# Reading the interface between a nanobody and an ArsR/SmtB regulator

The target is a metalloregulator ArsR/SmtB family transcription factor from Nicoliella spurrieriana: MLSNINRLKILYLLDGQALSVNQIAEAIQLEQSAVSHQLKILRDFQLVNVNQVGKNKEYQVDDPHIFDIINEAVEHSDHVMRGVEHGK

The starting binder is a nanobody, numbered sequentially along its chain: QVQLVESGGGLVQVGGSLRLSCVVSGSVSSFNSLGWYRQAPGKRREMVADIFLEDMNFYAGSVKGRFTISRDNAKKTSYLQMNNVKPEDTGVYYCRLRTSGSYWGQGTQVTVSS

Predicted starting complex, target first:
């Protein structure tokens, strides 16, 4: 789940706000079809919900606790990936 | 205890420029993102710009090409350069830090006048 950078970007955008496919696509500079595909995956894993707002669908994360877990995982992965440089 | 303090808000004329700053104080080991949101009266808060993992800049479509986000990790500071401002840019601007937790500033008012 977290290894896909575009899926991670989408989750971060949805933290504290609800956005349409078009708004997400503009923000991360992806085609709407690619964003739609990632949102389907996130919805299938019950990480995002969809609501009808006027004529548009908006996606959001209902449980902010998931972002505490995601943020911790990203920090841990960043530390590991940077590694220990020689002479440290 | 982590605190975020925004500054640089105020009155700016249409077409003008303004630079917002957000200083992070307290003990933080790293930043996953340090970004800016805004809220106009009667509207919900929206993302304006964010720097994710040091080098991935996100911009709302409405500000792309006019606003520039940057940060100085040594000073624990995020900057939002607002150029060619429009009346719809009026609102309270909040900075947000994401690390192992999520933190918000108190907000700074930006008012665009003709």

The site combines helical target residues, including L8, K9, Y12, L13 and I28, with D15 and Q17 in a loop. The binder's CDR2 lays F52, M56 and F58 against the helical surface. In CDR3, R96 and R98 form salt bridges with target D15, while framework R44 pairs with target E58.

Every structure here is computed, and every binding outcome is inferred from those structures without any measurement. Each round mutates the working design, the best binder so far. Mutated residues always belong to the binder, and their contact partners to the target.

## 1. S30G and N32I

In CDR1, S30 hydrogen-bonds to target E75, and N32 grazes V74 and E75. If you try S30G with N32I, what do you anticipate for binding?

A predicted decline, so the starting design stays. The variant has no reliable pose to inspect. Glycine removes a hydroxyl and may loosen the loop, but either mutation could be responsible.

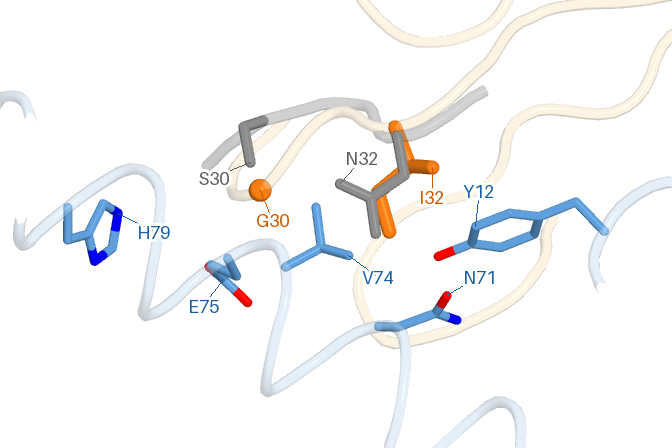
N32I and S30G near target Y12, N71, V74, E75 and H79, with old side chains gray, new ones orange and target residues blue. The close-ups each come from a single predicted structure, whose polar contacts are dashed; only those that persist from model to model count as bonds in the text.

## 2. S29W and S100G

S29 in CDR1 brushes target E75, and the backbone of S100 in CDR3 hydrogen-bonds to it. What do S29W and S100G do to the strength of the complex?

They are predicted to weaken it, and both are dropped. The binder's placement becomes uncertain. Tryptophan may be too bulky here, or glycine may make CDR3 too flexible.

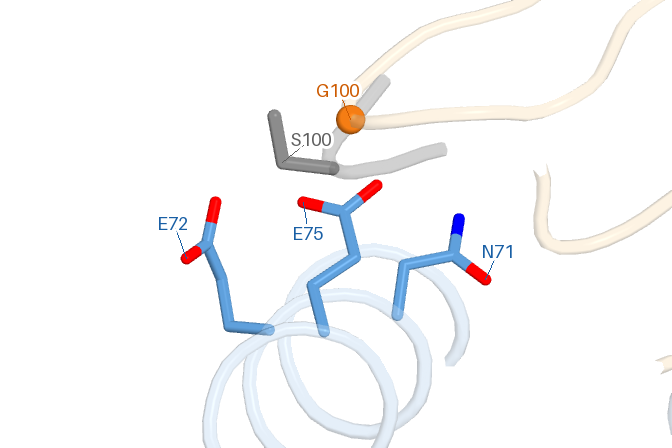
S100G with target N71, E72 and E75.

## 3. M56F and S100R

M56 in CDR2 rests against target K9, and S100 has its backbone bond to E75. Does the M56F, S100R variant retain less affinity than the working design?

No, it is predicted to hold more, and it becomes the working design. F56 packs against both I5 and K9, while R100 forms a salt bridge with E72. A broader nonpolar face and a new charge pair could each contribute.

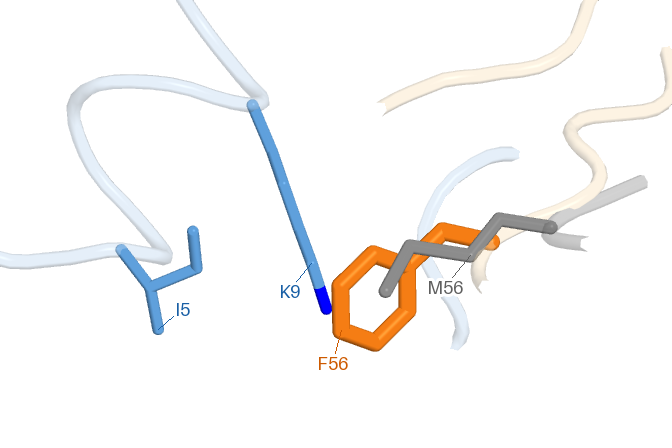
M56F beside target I5 and K9.

## 4. F52D and R100K

F52 in CDR2 lies against target L8, K9, Y12 and V74, and R100 pairs with E72. Following F52D and R100K, how does the binder compare with the working design?

It is predicted to bind far worse, has no dependable pose, and is discarded. Lysine keeps the positive charge, so suspicion falls mainly on aspartate, which would put a charge where a ring covers largely nonpolar surface.

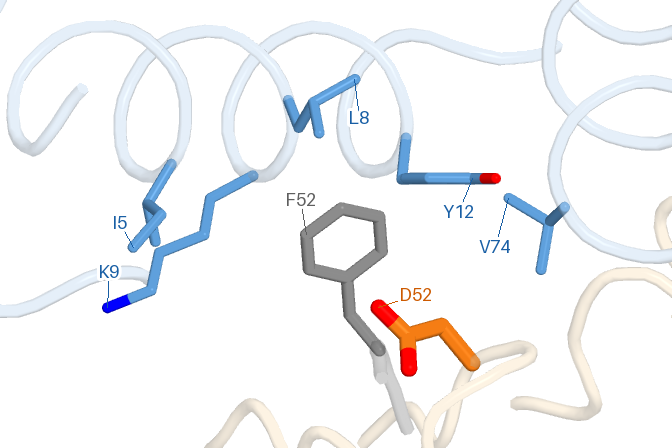
F52D among target I5, L8, K9, Y12 and V74.

## 5. S30F and L53R

S30 now only skims target E75, while L53 in CDR2 packs against V74. What would you expect from S30F with L53R?

A decline in predicted binding, leaving the working design unchanged. Both side chains grow and could crowd the interface, but without a trustworthy pose the contacts cannot tell us which matters.

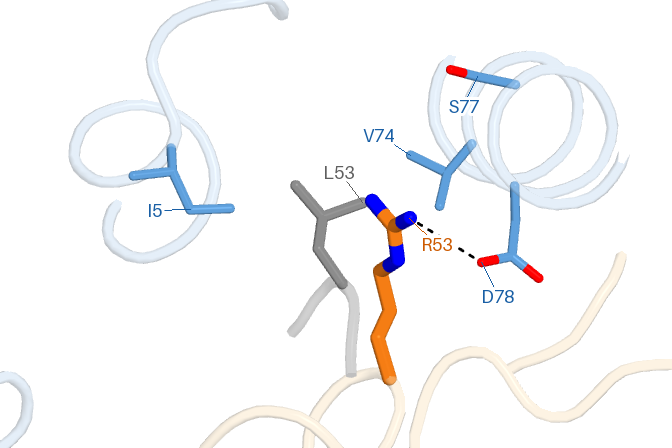
L53R near target I5, V74, S77 and D78.

## 6. S30G, N32I, E54G and N57D

S30 skims target E75, and N32 has no stable partner. In CDR2, E54 grazes R82 and N57 grazes A27. What do S30G, N32I, E54G and N57D together do to the complex?

They weaken it in the prediction and are set aside. No clear pose emerges, and these faint contacts explain little. Two new glycines may leave the loops less ready to bind.

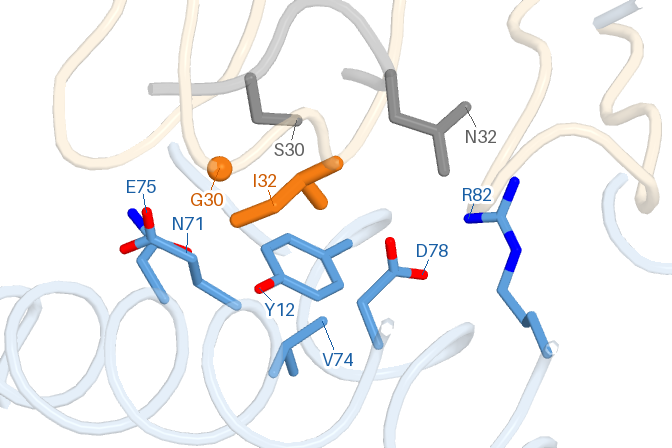
N32I and S30G with target Y12, N71, V74, E75, D78 and R82.

## 7. F58D and T99K

F58 in CDR2 covers target K9, Y12, L13 and I28, while T99 in CDR3 hydrogen-bonds to E75. Does the F58D, T99K variant retain less affinity?

Yes, far less is predicted, and it is rejected. Its position on the target is unresolved. Aspartate probably suits the hydrophobic patch under F58 poorly, though the long lysine may also interfere.

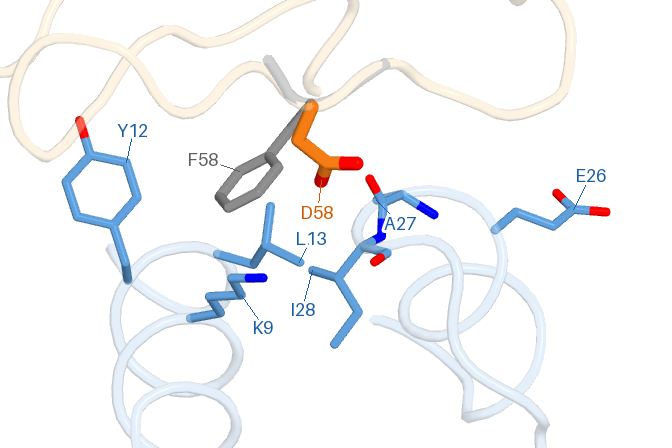
F58D with target K9, Y12, L13, E26, A27 and I28, the variant laid onto the earlier design's pose.

## 8. D50S and F58L

D50 in CDR2 touches and hydrogen-bonds to target Y12, beside the patch covered by F58. Following D50S and F58L, how does binding compare?

It is predicted to be worse, again without a convincing pose, so neither mutation stays. Serine may be too short to reach the tyrosine, and leucine, though hydrophobic, lacks a ring's broad face.

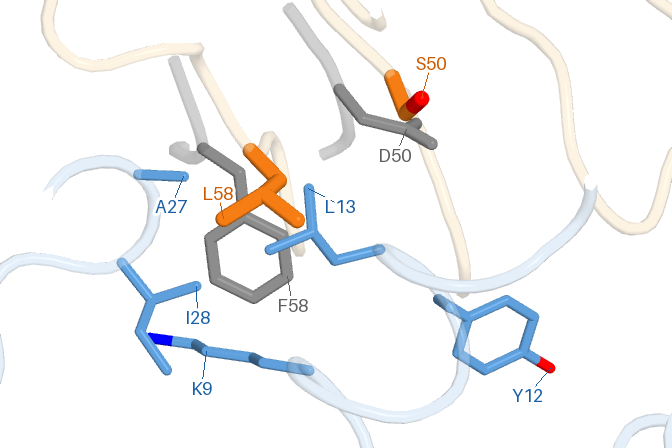
F58L and D50S near target K9, Y12, L13, A27 and I28.

## 9. S29N, F52Y, F58M and R100K

S29 now hydrogen-bonds to target E75, F52 and F58 both contact K9 and Y12, and R100 pairs with E72. What do you anticipate from S29N, F52Y, F58M and R100K?

A predicted decline, and the working design stands. The model cannot place this variant with confidence. Each swap is chemically modest, so the site may demand exact shapes, but we cannot single one out.

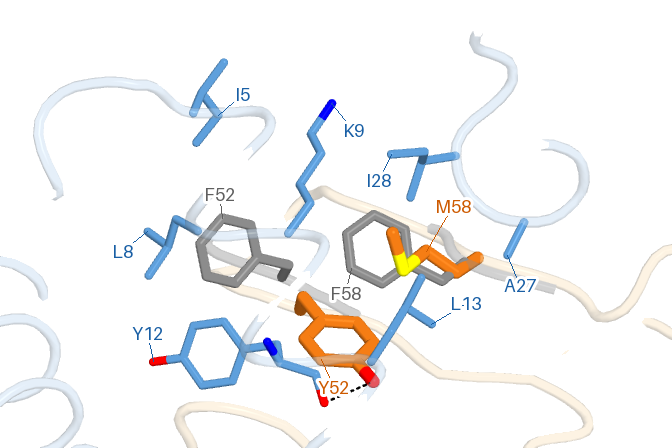
F52Y and F58M with target I5, L8, K9, Y12, L13, A27 and I28.

## 10. S30G, N32I, R98M and T99A

R98 packs against target Y12 and D15, bonds to the Y12 backbone and forms a salt bridge with D15. T99 bonds to E75, S30 brushes it, and N32 has no lasting contact. What do S30G, N32I, R98M and T99A do to the complex?

They greatly weaken predicted binding, leave the pose uncertain, and are dropped. R98M is a plausible cause, since methionine offers length without arginine's charge or hydrogen-bond donors.

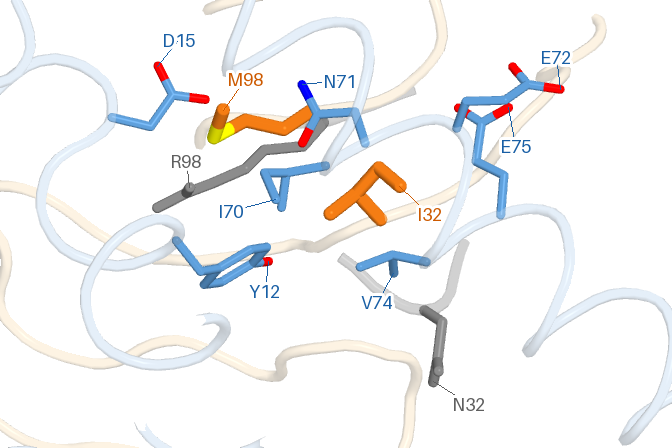
N32I and R98M with target Y12, D15, I70, N71, E72, V74 and E75, the variant laid onto the earlier design's pose.

## 11. N32I and T99S

N32 still lacks a steady partner, and T99 hydrogen-bonds to target E75. Does the N32I, T99S variant retain less affinity?

No, it is predicted to hold more, and both mutations carry forward. I32 packs against Y12, N71 and V74, and the S99 backbone bonds to N71, although binder L53 loses its packing on V74. Isoleucine plausibly adds useful nonpolar contact. Notice that every earlier loss with N32I also contained S30G: a losing combination does not condemn each member.

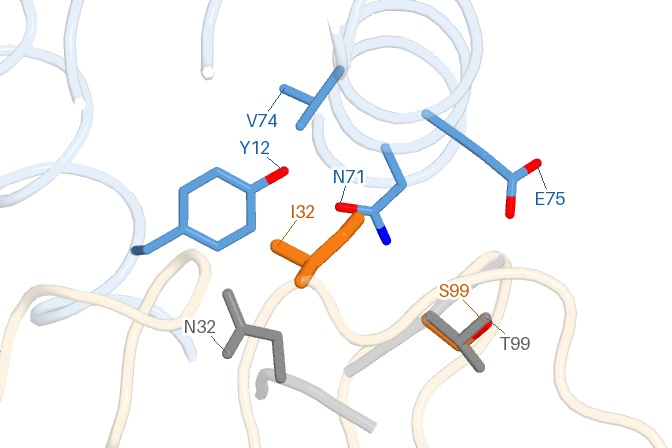
N32I and T99S with target Y12, N71, V74 and E75, the old binder laid onto the new pose.

## 12. V28A, S33G, L53R and D55M

V28 and S33 in CDR1 make no steady contact. In CDR2, L53 grazes target I5, L8, V74 and D78, and D55 touches and hydrogen-bonds to H86. Following V28A, S33G, L53R and D55M, how does the binder compare?

It is predicted to bind better and becomes the working design. The pose shifts: R53 packs against V74, M55 brushes V74, G33 brushes Y12, and A28 remains unengaged. Binder I32 gains F67 and I70, and framework Y37 gains Q17, while S29 and S30 lose their bonds to E75.

Better hydrophobic seating may outweigh the lost polar bonds, though no single mutation earns the credit. L53R, part of a loss in round 5, is evidently acceptable in this setting.

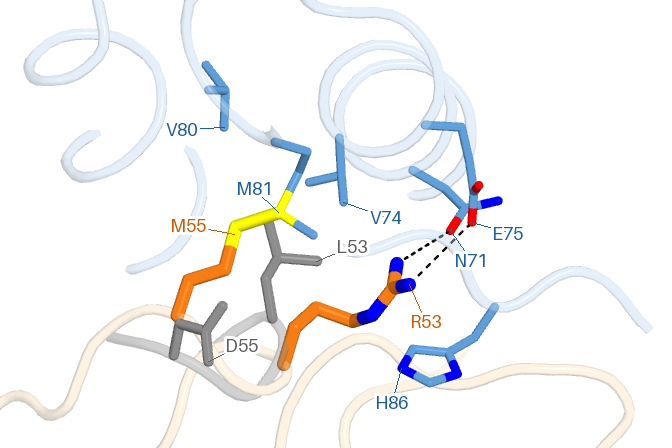
L53R and D55M with target N71, V74, E75, V80, M81 and H86, the old binder laid onto the new pose.

## 13. F31I and F58L

F31 in CDR1 has no steady contact, whereas F58 spans target K9, Y12, L13, A27 and I28. What would you expect from F31I with F58L?

A large predicted decline, so both are rejected. L58 reaches only Y12 and L13, and I31 finds no partner. Binder S30 gains F67, but Y37 loses its packing on Q17 and I51 its backbone bond to Y12. Leucine seems too small for the patch, though F31I could also disturb its own loop.

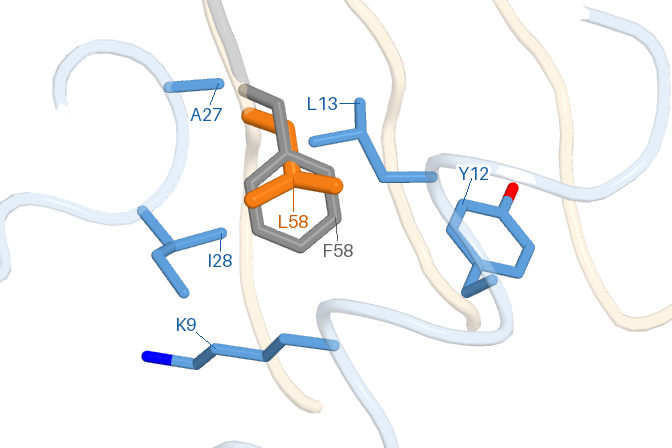
F58L with target K9, Y12, L13, A27 and I28.

## 14. R98F and R100K

R98 packs against target Y12 and hydrogen-bonds to its side chain and to the backbones of Y12 and D15. R100 lies on F67 and pairs with D68. What do R98F and R100K do to the complex?

They weaken it greatly in the prediction, and neither is kept. F98 packs against Y12, D15, F67 and I70 without those hydrogen bonds, and K100 keeps F67 but lacks the salt bridge. Binder M47 and R96 gain polar contacts with Q17 and D15, respectively, while I32 and Y37 lose packing. A ring apparently cannot replace this polar network.

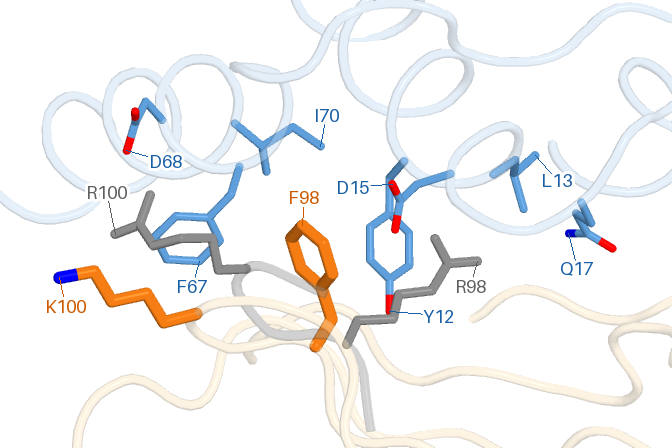
R98F and R100K with target Y12, L13, D15, Q17, F67, D68 and I70.

## 15. S30L and F56L

S30 lightly touches target F67, and F56 packs against I5 and K9. Does the S30L, F56L variant retain less affinity?

Yes, less is predicted, and the working design stays. L30 packs against F67, but L56 contacts only K9, as methionine did. The ring's reach to I5 may matter, or position 30 may prefer serine.

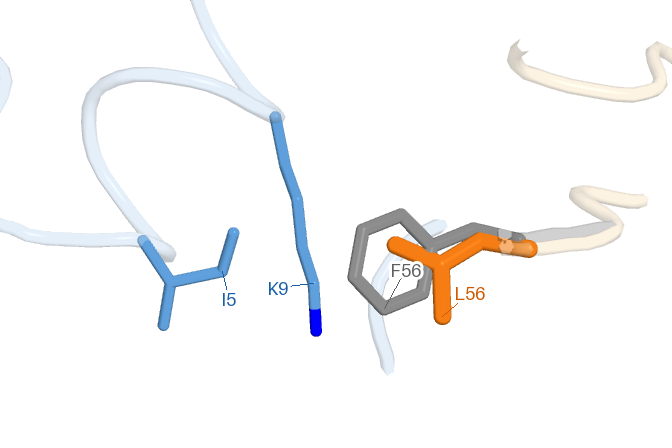
F56L beside target I5 and K9.

## 16. I32N and R96H

I32 sits against target Y12, F67, I70 and N71, and R96 hydrogen-bonds to the D15 backbone. Following I32N and R96H, how does binding compare?

It is predicted to be worse, so both are discarded. N32 keeps only a hydrogen bond to N71, and the shorter H96 has no steady partner. Binder F52 trades L8 for F67 and N71, K64 gains Q29, and Y37 and I51 lose contacts. Lost hydrophobic packing and lost reach probably both cost something.

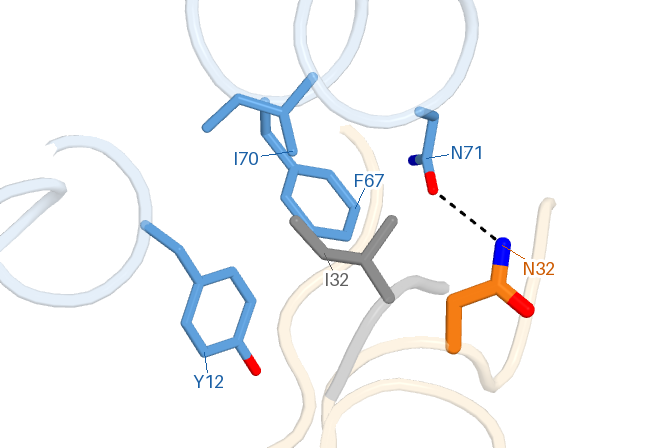
I32N with target Y12, F67, I70 and N71.

## What this target wants

The best design comes from round 12: QVQLVESGGGLVQVGGSLRLSCVVSGSASSFIGLGWYRQAPGKRREMVADIFREMFNFYAGSVKGRFTISRDNAKKTSYLQMNNVKPEDTGVYYCRLRSRGSYWGQGTQVTVSS

It carries V28A, N32I, S33G, L53R, D55M, M56F, T99S and S100R. It is predicted to bind far better than the start, with a confidently modelled interface.

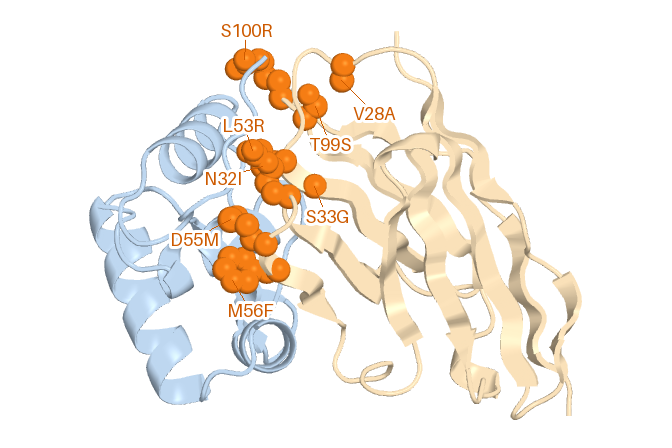
The final complex, with the target pale blue, the binder pale orange and side chains that differ from the start as orange spheres.

The predictions favor surrounding target Y12 with broad nonpolar side chains. Binder F58 covers K9, Y12, L13, A27 and I28; F52 covers L8, Y12, I70 and V74; and F56 extends to I5. Branched, hydrophobic I32 suits the surface by F67 and I70.

They also favor well-placed polar partners: binder D50 for target Y12, R96 and R98 for the D15 backbone, and R100 for D68. Framework Y37 and R44 add contacts with Q17 and E58, though neither is tested.

Because mutations always come in groups, these preferences remain inferences. The predictions argue against charge or smaller side chains at the three CDR2 phenylalanines, against replacing the CDR3 arginines, even with lysine at 100, and against changing S30, where every substitution accompanies a loss.